# Substitutions in a nanobody against a bacterial thioredoxin family protein

The target is a bacterial thioredoxin family protein: MNLGEKIIDFNLFGVDDSYFSVDSINNEKKIVVFFTCNHCPYVHAYEERIMNLQNEYAESVQFIGINSNDDKKYPEDSFEKMKERSNIRGYNFPYLHDSDQKIAKLYDASHTPHFFVFSKKILIYKGKFDDNWSNKSKVVKTYLEDSIKNTSFNPQDTFPVGCTIKWR

Starting nanobody, numbered sequentially: QVQLQESGGGLVQAGGSLRLSCAASGYPLSLLKMAWYRQAPGKEREFVAAISIRGSTDYADSVKGRFTISRDNAKNTVYLQMNSLKPEDTAVYYCAAFDLSPERRKRYWGQGTQVTVSS

Structure prediction before any mutation:
Amino acid sequence: MNLGEKIIDFNLFGVDDSYFSVDSINNEKKIVVFFTCNHCPYVHAYEERIMNLQNEYAESVQFIGINSNDDKKYPEDSFEKMKERSNIRGYNFPYLHDSDQKIAKLYDASHTPHFFVFSKKILIYKGKFDDNWSNKSKVVKTYLEDSIKNTSFNPQDTFPVGCTIKWR
Amino acid sequence: QVQLQESGGGLVQAGGSLRLSCAASGYPLSLLKMAWYRQAPGKEREFVAAISIRGSTDYADSVKGRFTISRDNAKNTVYLQMNSLKPEDTAVYYCAAFDLSPERRKRYWGQGTQVTVSS
Repeated sequence: MNLGEKIIDFNLFGVDDSYFSVDSINNEKKIVVFFTCNHCPYVHAYEERIMNLQNEYAESVQFIGINSNDDKKYPEDSFEKMKERSNIRGYNFPYLHDSDQKIAKLYDASHTPHFFVFSKKILIYKGKFDDNWSNKSKVVKTYLEDSIKNTSFNPQDTFPVGCTIKWR
Repeated sequence: QVQLQESGGGLVQAGGSLRLSCAASGYPLSLLKMAWYRQAPGKEREFVAAISIRGSTDYADSVKGRFTISRDNAKNTVYLQMNSLKPEDTAVYYCAAFDLSPERRKRYWGQGTQVTVSS
């Protein structure tokens, strides 16, 4: 998926025991789709930072987490384990199961976490959260936050930092 | 804006029971996923129990069969019935609410209530 392209629609089952469709989101809200999983240390390092941004920007931004990992070879990524992780961490965003990996392939996602930010349903940013996964206090470049808070954000990308998506 | 008030904590002997309450105000409980977390001195906050908008429940393994989460939407209150209490259950217990509305998604915390289980 390239900068300037329209969001690819999905309707996926989530840990809240319901389907979540990107179509239901108000066109005035920015949408952050991120590919994630239950067991990656990069994901674990970013969870609190993601949840804090969702709380801070709750009225203007919607974060959506998608787990696309093969849960047959990696049972830690099963839907049951997704519910458990969501409860343990107290996720405040939809956490959805892409069990056939179709959505990850359509987005050309490669890592967990891998972020895709849309303004008025148009891709304006893709890549990593910020420039320091292991130490929040040393962050200098706040790529994702800049894309959601700045009304005149210039579209750009970065390379994601994380584990590779576990393909079938 | 959701406000949460826990009550029902206290001192109890091992093997005893307590019932915690969490009164929600400012928003209908029927639109909230509710959960209990706990934090013992020197430890990280840990998950205890959750109840979905539709009444489905989840429990931490350490409390399964001893604790029961329930909700009363008419009273805007969620409960945690704690039976067969152990000294290891000693902690501050926090109520959490999750607004799952399409207008905004937000997590809210109560102030906590102390539970102390003496041996």

All structures and outcomes here are computational predictions, assessed where the chains meet, rather than measurements.

## CDR3 and CDR1

Round 1 makes R104N/R107K in the binder's CDR3. R104 lies against target A58 and E59, forming a salt bridge with E59, while R107 hydrogen-bonds to the backbone of target R89 and G90 and, through its own backbone, to N55. The pair is computed to be unfavorable. N104 only grazes target K29 and A58, and K107 keeps just the G90 bond. Losses at either position could be responsible.

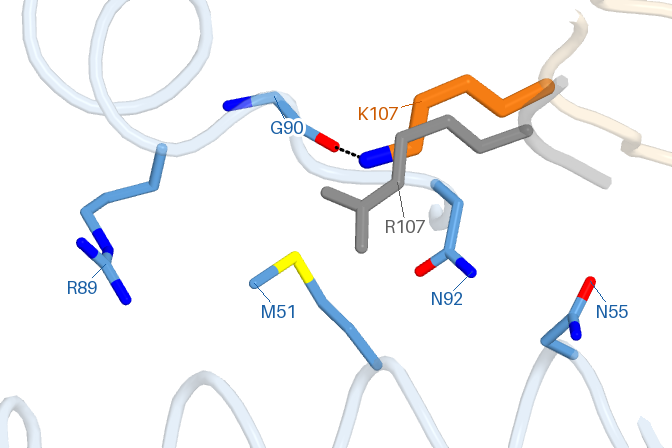
R107K near target N55, R89 and G90, with the old side chain gray, the new one orange and target residues blue. These views use one predicted model apiece and draw its polar contacts as dashes; some don't hold up in repeat predictions, and the text doesn't count them.

Round 2 tries E103L, at a residue whose backbone hydrogen-bonds to target K29. The computed effect is unfavorable. That bond survives and binder P102 adds another to K29, but binder D58 and R104 lose contact with target N87 and A58, respectively. The cost may therefore come from a shift in the pose.

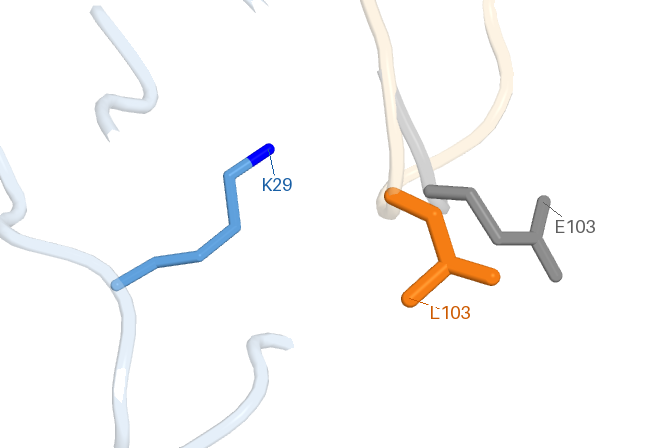
E103L beside target K29.

In round 3, K33L/E103V replaces a CDR1 lysine that hydrogen-bonds to target N87, along with the glutamate whose backbone bonds to target K29. This is computed to be strongly unfavorable, and the complex cannot be placed reliably. Leucine cannot reproduce the lysine's side-chain bonding, but its effect is not separable from the valine's.

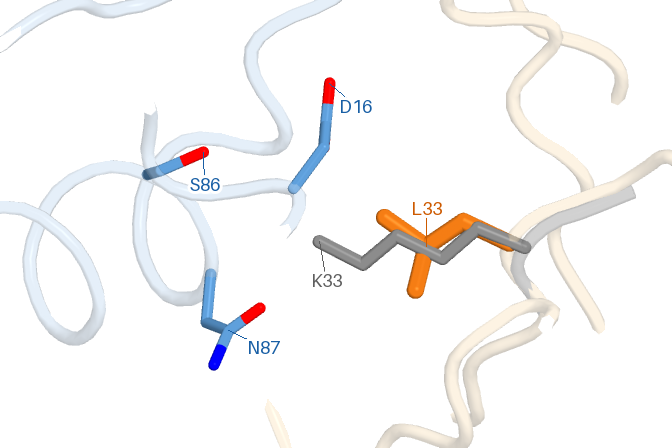
K33L near target D16, S86 and N87, with the variant overlaid on the earlier design's pose.

## CDR3 positions 107 and 105

Round 4 applies R107S to the still unchanged starting design, where the arginine bonds to target N55, R89 and G90. The substitution is computed to be favorable and enters the working design. Serine gives up R89 and G90, keeps the backbone bond to N55 and adds a side-chain bond there, although binder R104 loses its packing against target E59. A short hydroxyl side chain probably suits the nearby N55 amide.

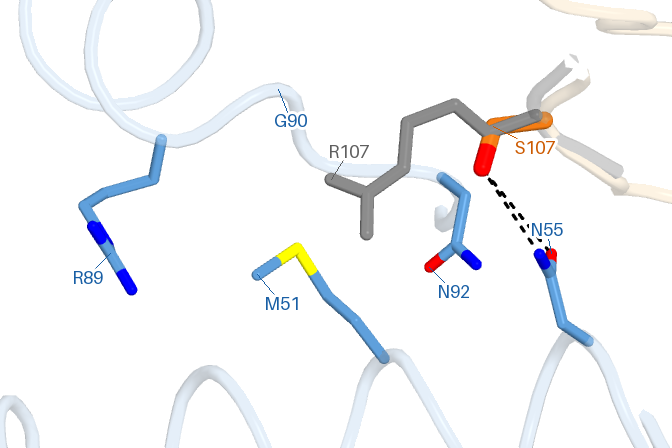
R107S with target N55, R89 and G90.

Round 5 exchanges that N55-bonded serine through S107N. The computed result is strongly unfavorable. Asparagine rests against target N92 without bonding to N55, and binder K106 also loses its packing on N55. Polarity alone appears insufficient without the serine's geometry.

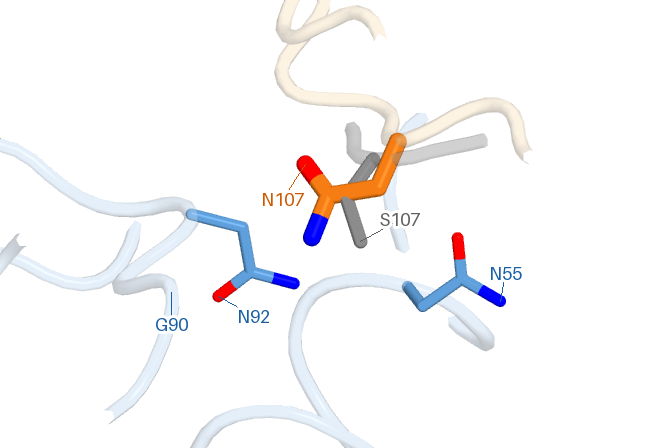
S107N with target N55, G90 and N92.

Round 6 introduces R105W, replacing an arginine that forms a salt bridge with target D16 and lies against Q54, Q62 and P94. It is computed to be favorable and is carried forward. Tryptophan covers target F20, Q62, N92, F93 and P94. Broad packing on this partly aromatic patch seems to outweigh losing both the salt bridge and binder L100's contact with D16.

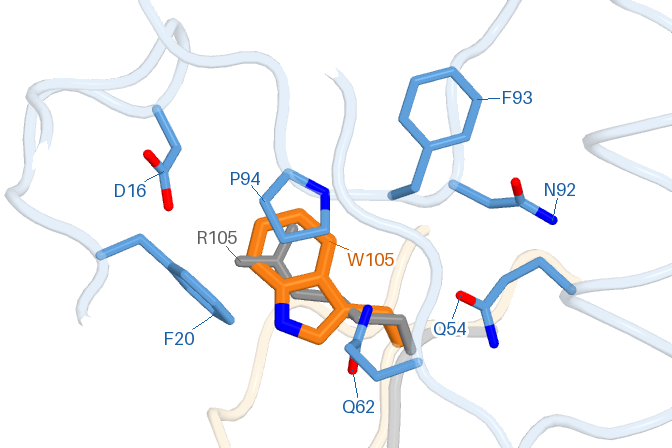
R105W among target D16, F20, Q62, F93 and P94.

## CDR1, CDR2 and the CDR3 packing surface

Round 7 combines L31G/D58F. In CDR1, L31 has no persistent target contact, and in CDR2, D58 hydrogen-bonds to target N87. The pair is computed to be favorable, and both join R105W and R107S in the working design. G31 likewise makes no stable contact and F58 only brushes N87, so the contacts do not explain the gain.

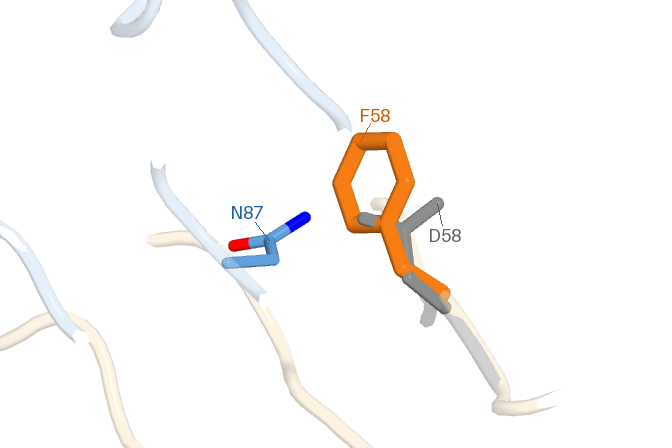
D58F beside target N87.

Round 8 makes the reversion W105R, removing the ring that covers target F20, Q62, N92, F93 and P94. Its computed effect is unfavorable. Arginine recovers the salt bridge to target D16 but packs only against P94, which again suggests that coverage matters more here than charge pairing.

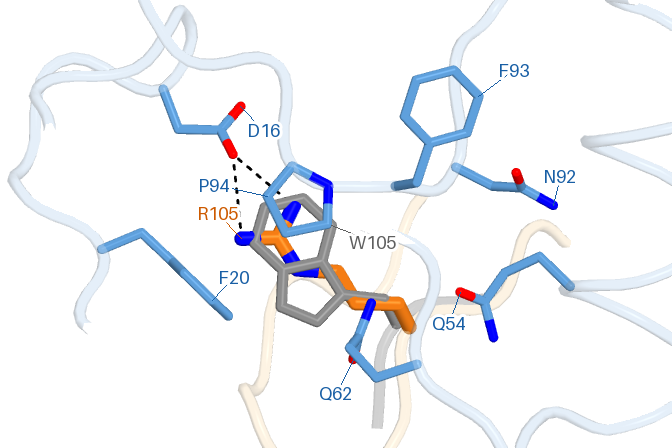
W105R among target D16, F20, F93 and P94.

In round 9, R54G/L100W alters a CDR2 arginine that skims target D16 and D17, and a CDR3 leucine that once more rests on D16 in the working design. Together they are computed to be unfavorable. G54 has no lasting contact, whereas W100 packs against target V15 and D16 and hydrogen-bonds to the Y91 backbone. These added contacts do not account for the decline, which could come from either substitution.

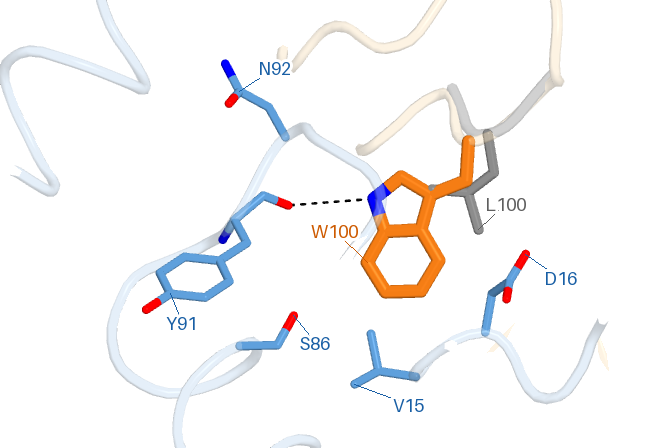
L100W near target V15, D16 and Y91.

Round 10 tests W105Y on the tryptophan spanning the target's F20, F93 and P94 patch. Tyrosine is computed to be unfavorable. It reaches the same target residues, but binder K106 comes away from target N55. The smaller ring may fill the site less completely and alter how the loop sits.

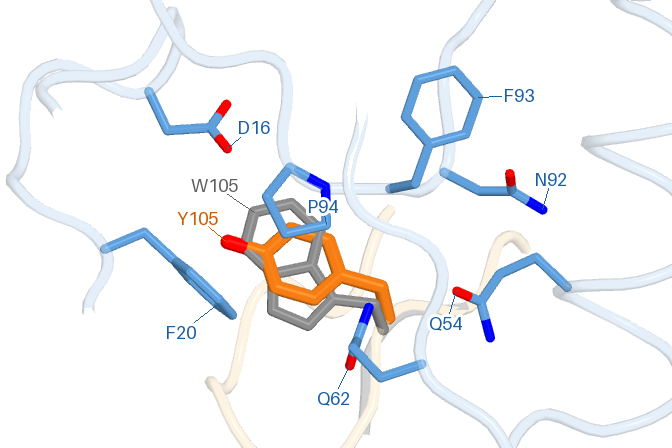
W105Y against target F20, Q62, N92, F93 and P94.

Round 11 makes R54H, where arginine lightly touches target D16 and D17. The substitution is computed to be about neutral and is not kept. Histidine only grazes D16, consistent with a peripheral position that contributes little.

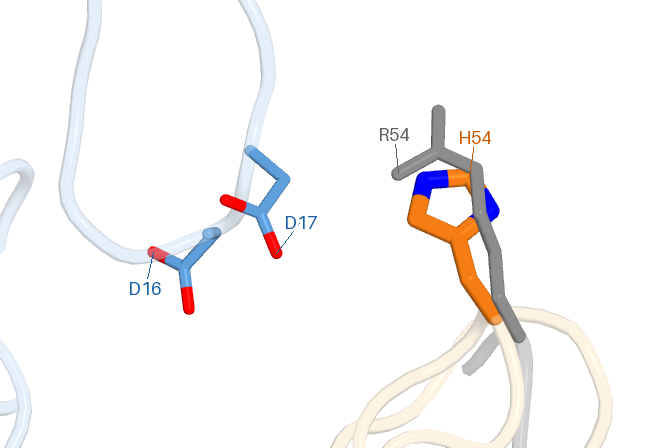
R54H near target D16 and D17.

Round 12 changes aromatic residues through F98Y/W105F. Binder F98 lies on target G90 and Y91, and W105 on the patch around target F93. The combination is computed to be strongly unfavorable. Y98 adds contact with target N92 and F105 retains the tryptophan's partners, yet binder K106 loses target N55. A smaller ring at 105 may contribute, though the hydroxyl at 98 could also carry a cost.

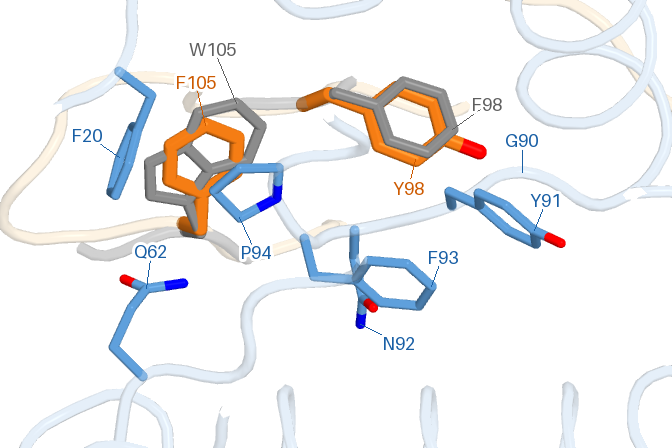
F98Y/W105F with target F20, G90, Y91, N92 and F93.

Round 13 introduces W105Y/S107R, replacing the tryptophan on that patch and the serine bonded to target N55. The computed outcome is unfavorable. Y105 misses target Q62, R107 bonds only to the target G90 backbone, and binder K106 leaves N55. This agrees with the separate preferences for tryptophan and serine in earlier rounds.

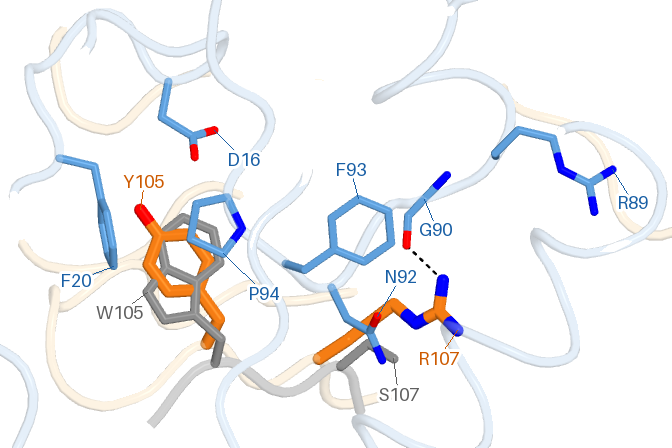
W105Y/S107R with target F20, G90, N92, F93 and P94.

In round 14, W105L puts an aliphatic side chain where tryptophan meets target F20, Q62, N92, F93 and P94. Leucine is computed to be strongly unfavorable and retains only Q62. Binder R54, L100 and P102 gain contacts with target D17, F93 and F20, respectively, while binder F98, E103 and K106 lose theirs with target Y91, K29 and N55. The loop appears to rearrange around the vacated space.

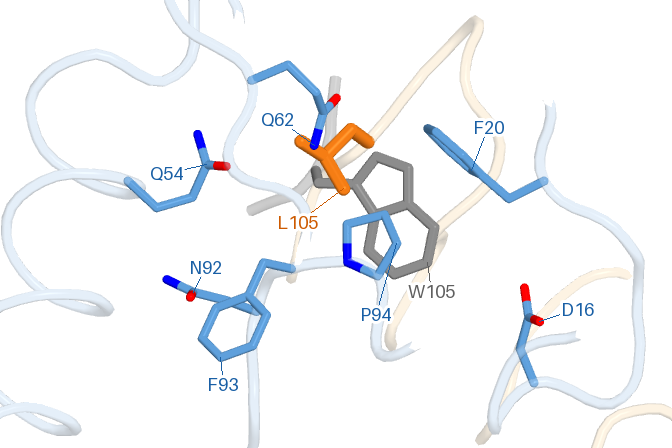
W105L among target F20, Q62, F93 and P94.

## CDR2 position 58 and CDR3 positions 104 to 107

Round 15 adds a hydroxyl through F58Y, on a ring that just reaches target N87. The change is computed to be essentially neutral, so phenylalanine stays. Tyrosine makes only glancing contact with target D17, K83 and N87, and its hydroxyl apparently finds no firm partner.

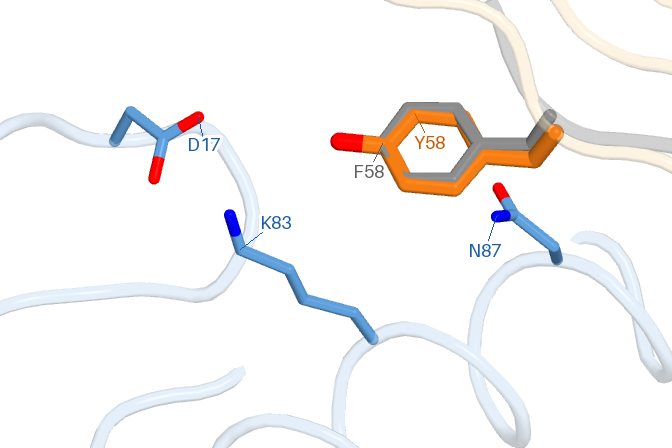
F58Y near target D17, K83 and N87.

Round 16 makes R104N/K106N. Binder R104 rests on target A58 and forms a salt bridge with E59, while binder K106 lies along target N55 and A58. The computed effect is strongly unfavorable. N104 merely brushes target K29, N106 hydrogen-bonds to target N92, and binder S107 loses its bonds to N55. The long basic side chains may hold this stretch in position, though neither is tested alone.

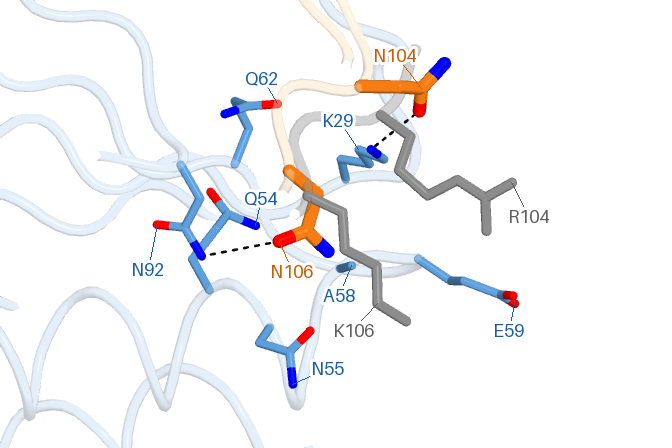
R104N/K106N with target K29, N55, A58, E59 and N92.

Round 17 restores starting residues through W105R/S107R, replacing the ring on the target F93 patch and the serine bonded to target N55. This is computed to be strongly unfavorable. R105 regains the salt bridge to target D16 and touches F93 and P94, and R107 recovers its bonds to target R89 and G90. These seem not to repay the loss of broader packing, the serine's side-chain bond and binder K106's contact with N55.

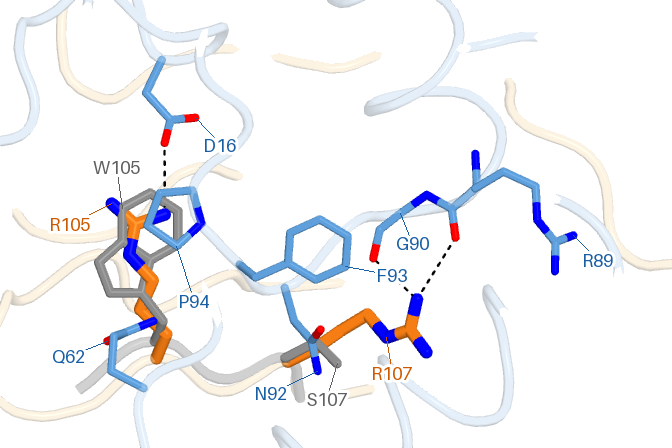
W105R/S107R with target D16, R89, G90, F93 and P94.

## The whole interface

The best design, from round 7, carries L31G/D58F/R105W/S107 in place of the starting L31, D58, R105 and R107. It is computed to be far more favorable than the start, with a confidently predicted interface: QVQLQESGGGLVQAGGSLRLSCAASGYPLSGLKMAWYRQAPGKEREFVAAISIRGSTFYADSVKGRFTISRDNAKNTVYLQMNSLKPEDTAVYYCAAFDLSPERWKSYWGQGTQVTVSS

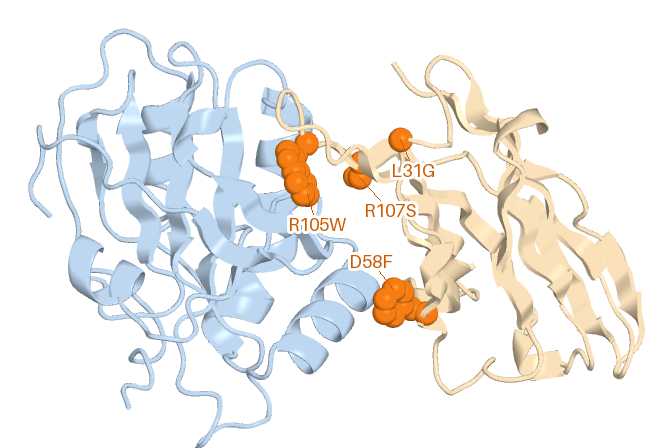
The final complex, with the target pale blue, the binder pale orange and side chains that differ from the start as orange spheres.

The predictions favor an interface carried mainly by CDR3. Binder position 105 prefers tryptophan, spread across target F20, Q62, N92, F93 and P94, and position 107 prefers a small serine bonded to target N55. Long basic residues at 104 and 106 reach target E59, A58 and N55, hydrophobic F98 and L100 supply packing, and the E103 backbone bonds to target K29. Binder K33, Y37 and F47 gather around target N87. Binder G31 and F58 are supported only as a pair, while histidine at 54 and tyrosine at 58 are tolerated.

The predictions disfavor smaller or charged residues at 105, asparagine or arginine at 107, and leucine at 103. Replacing K33, F98, L100, R104 or K106 also warrants caution, although that evidence comes only from paired substitutions.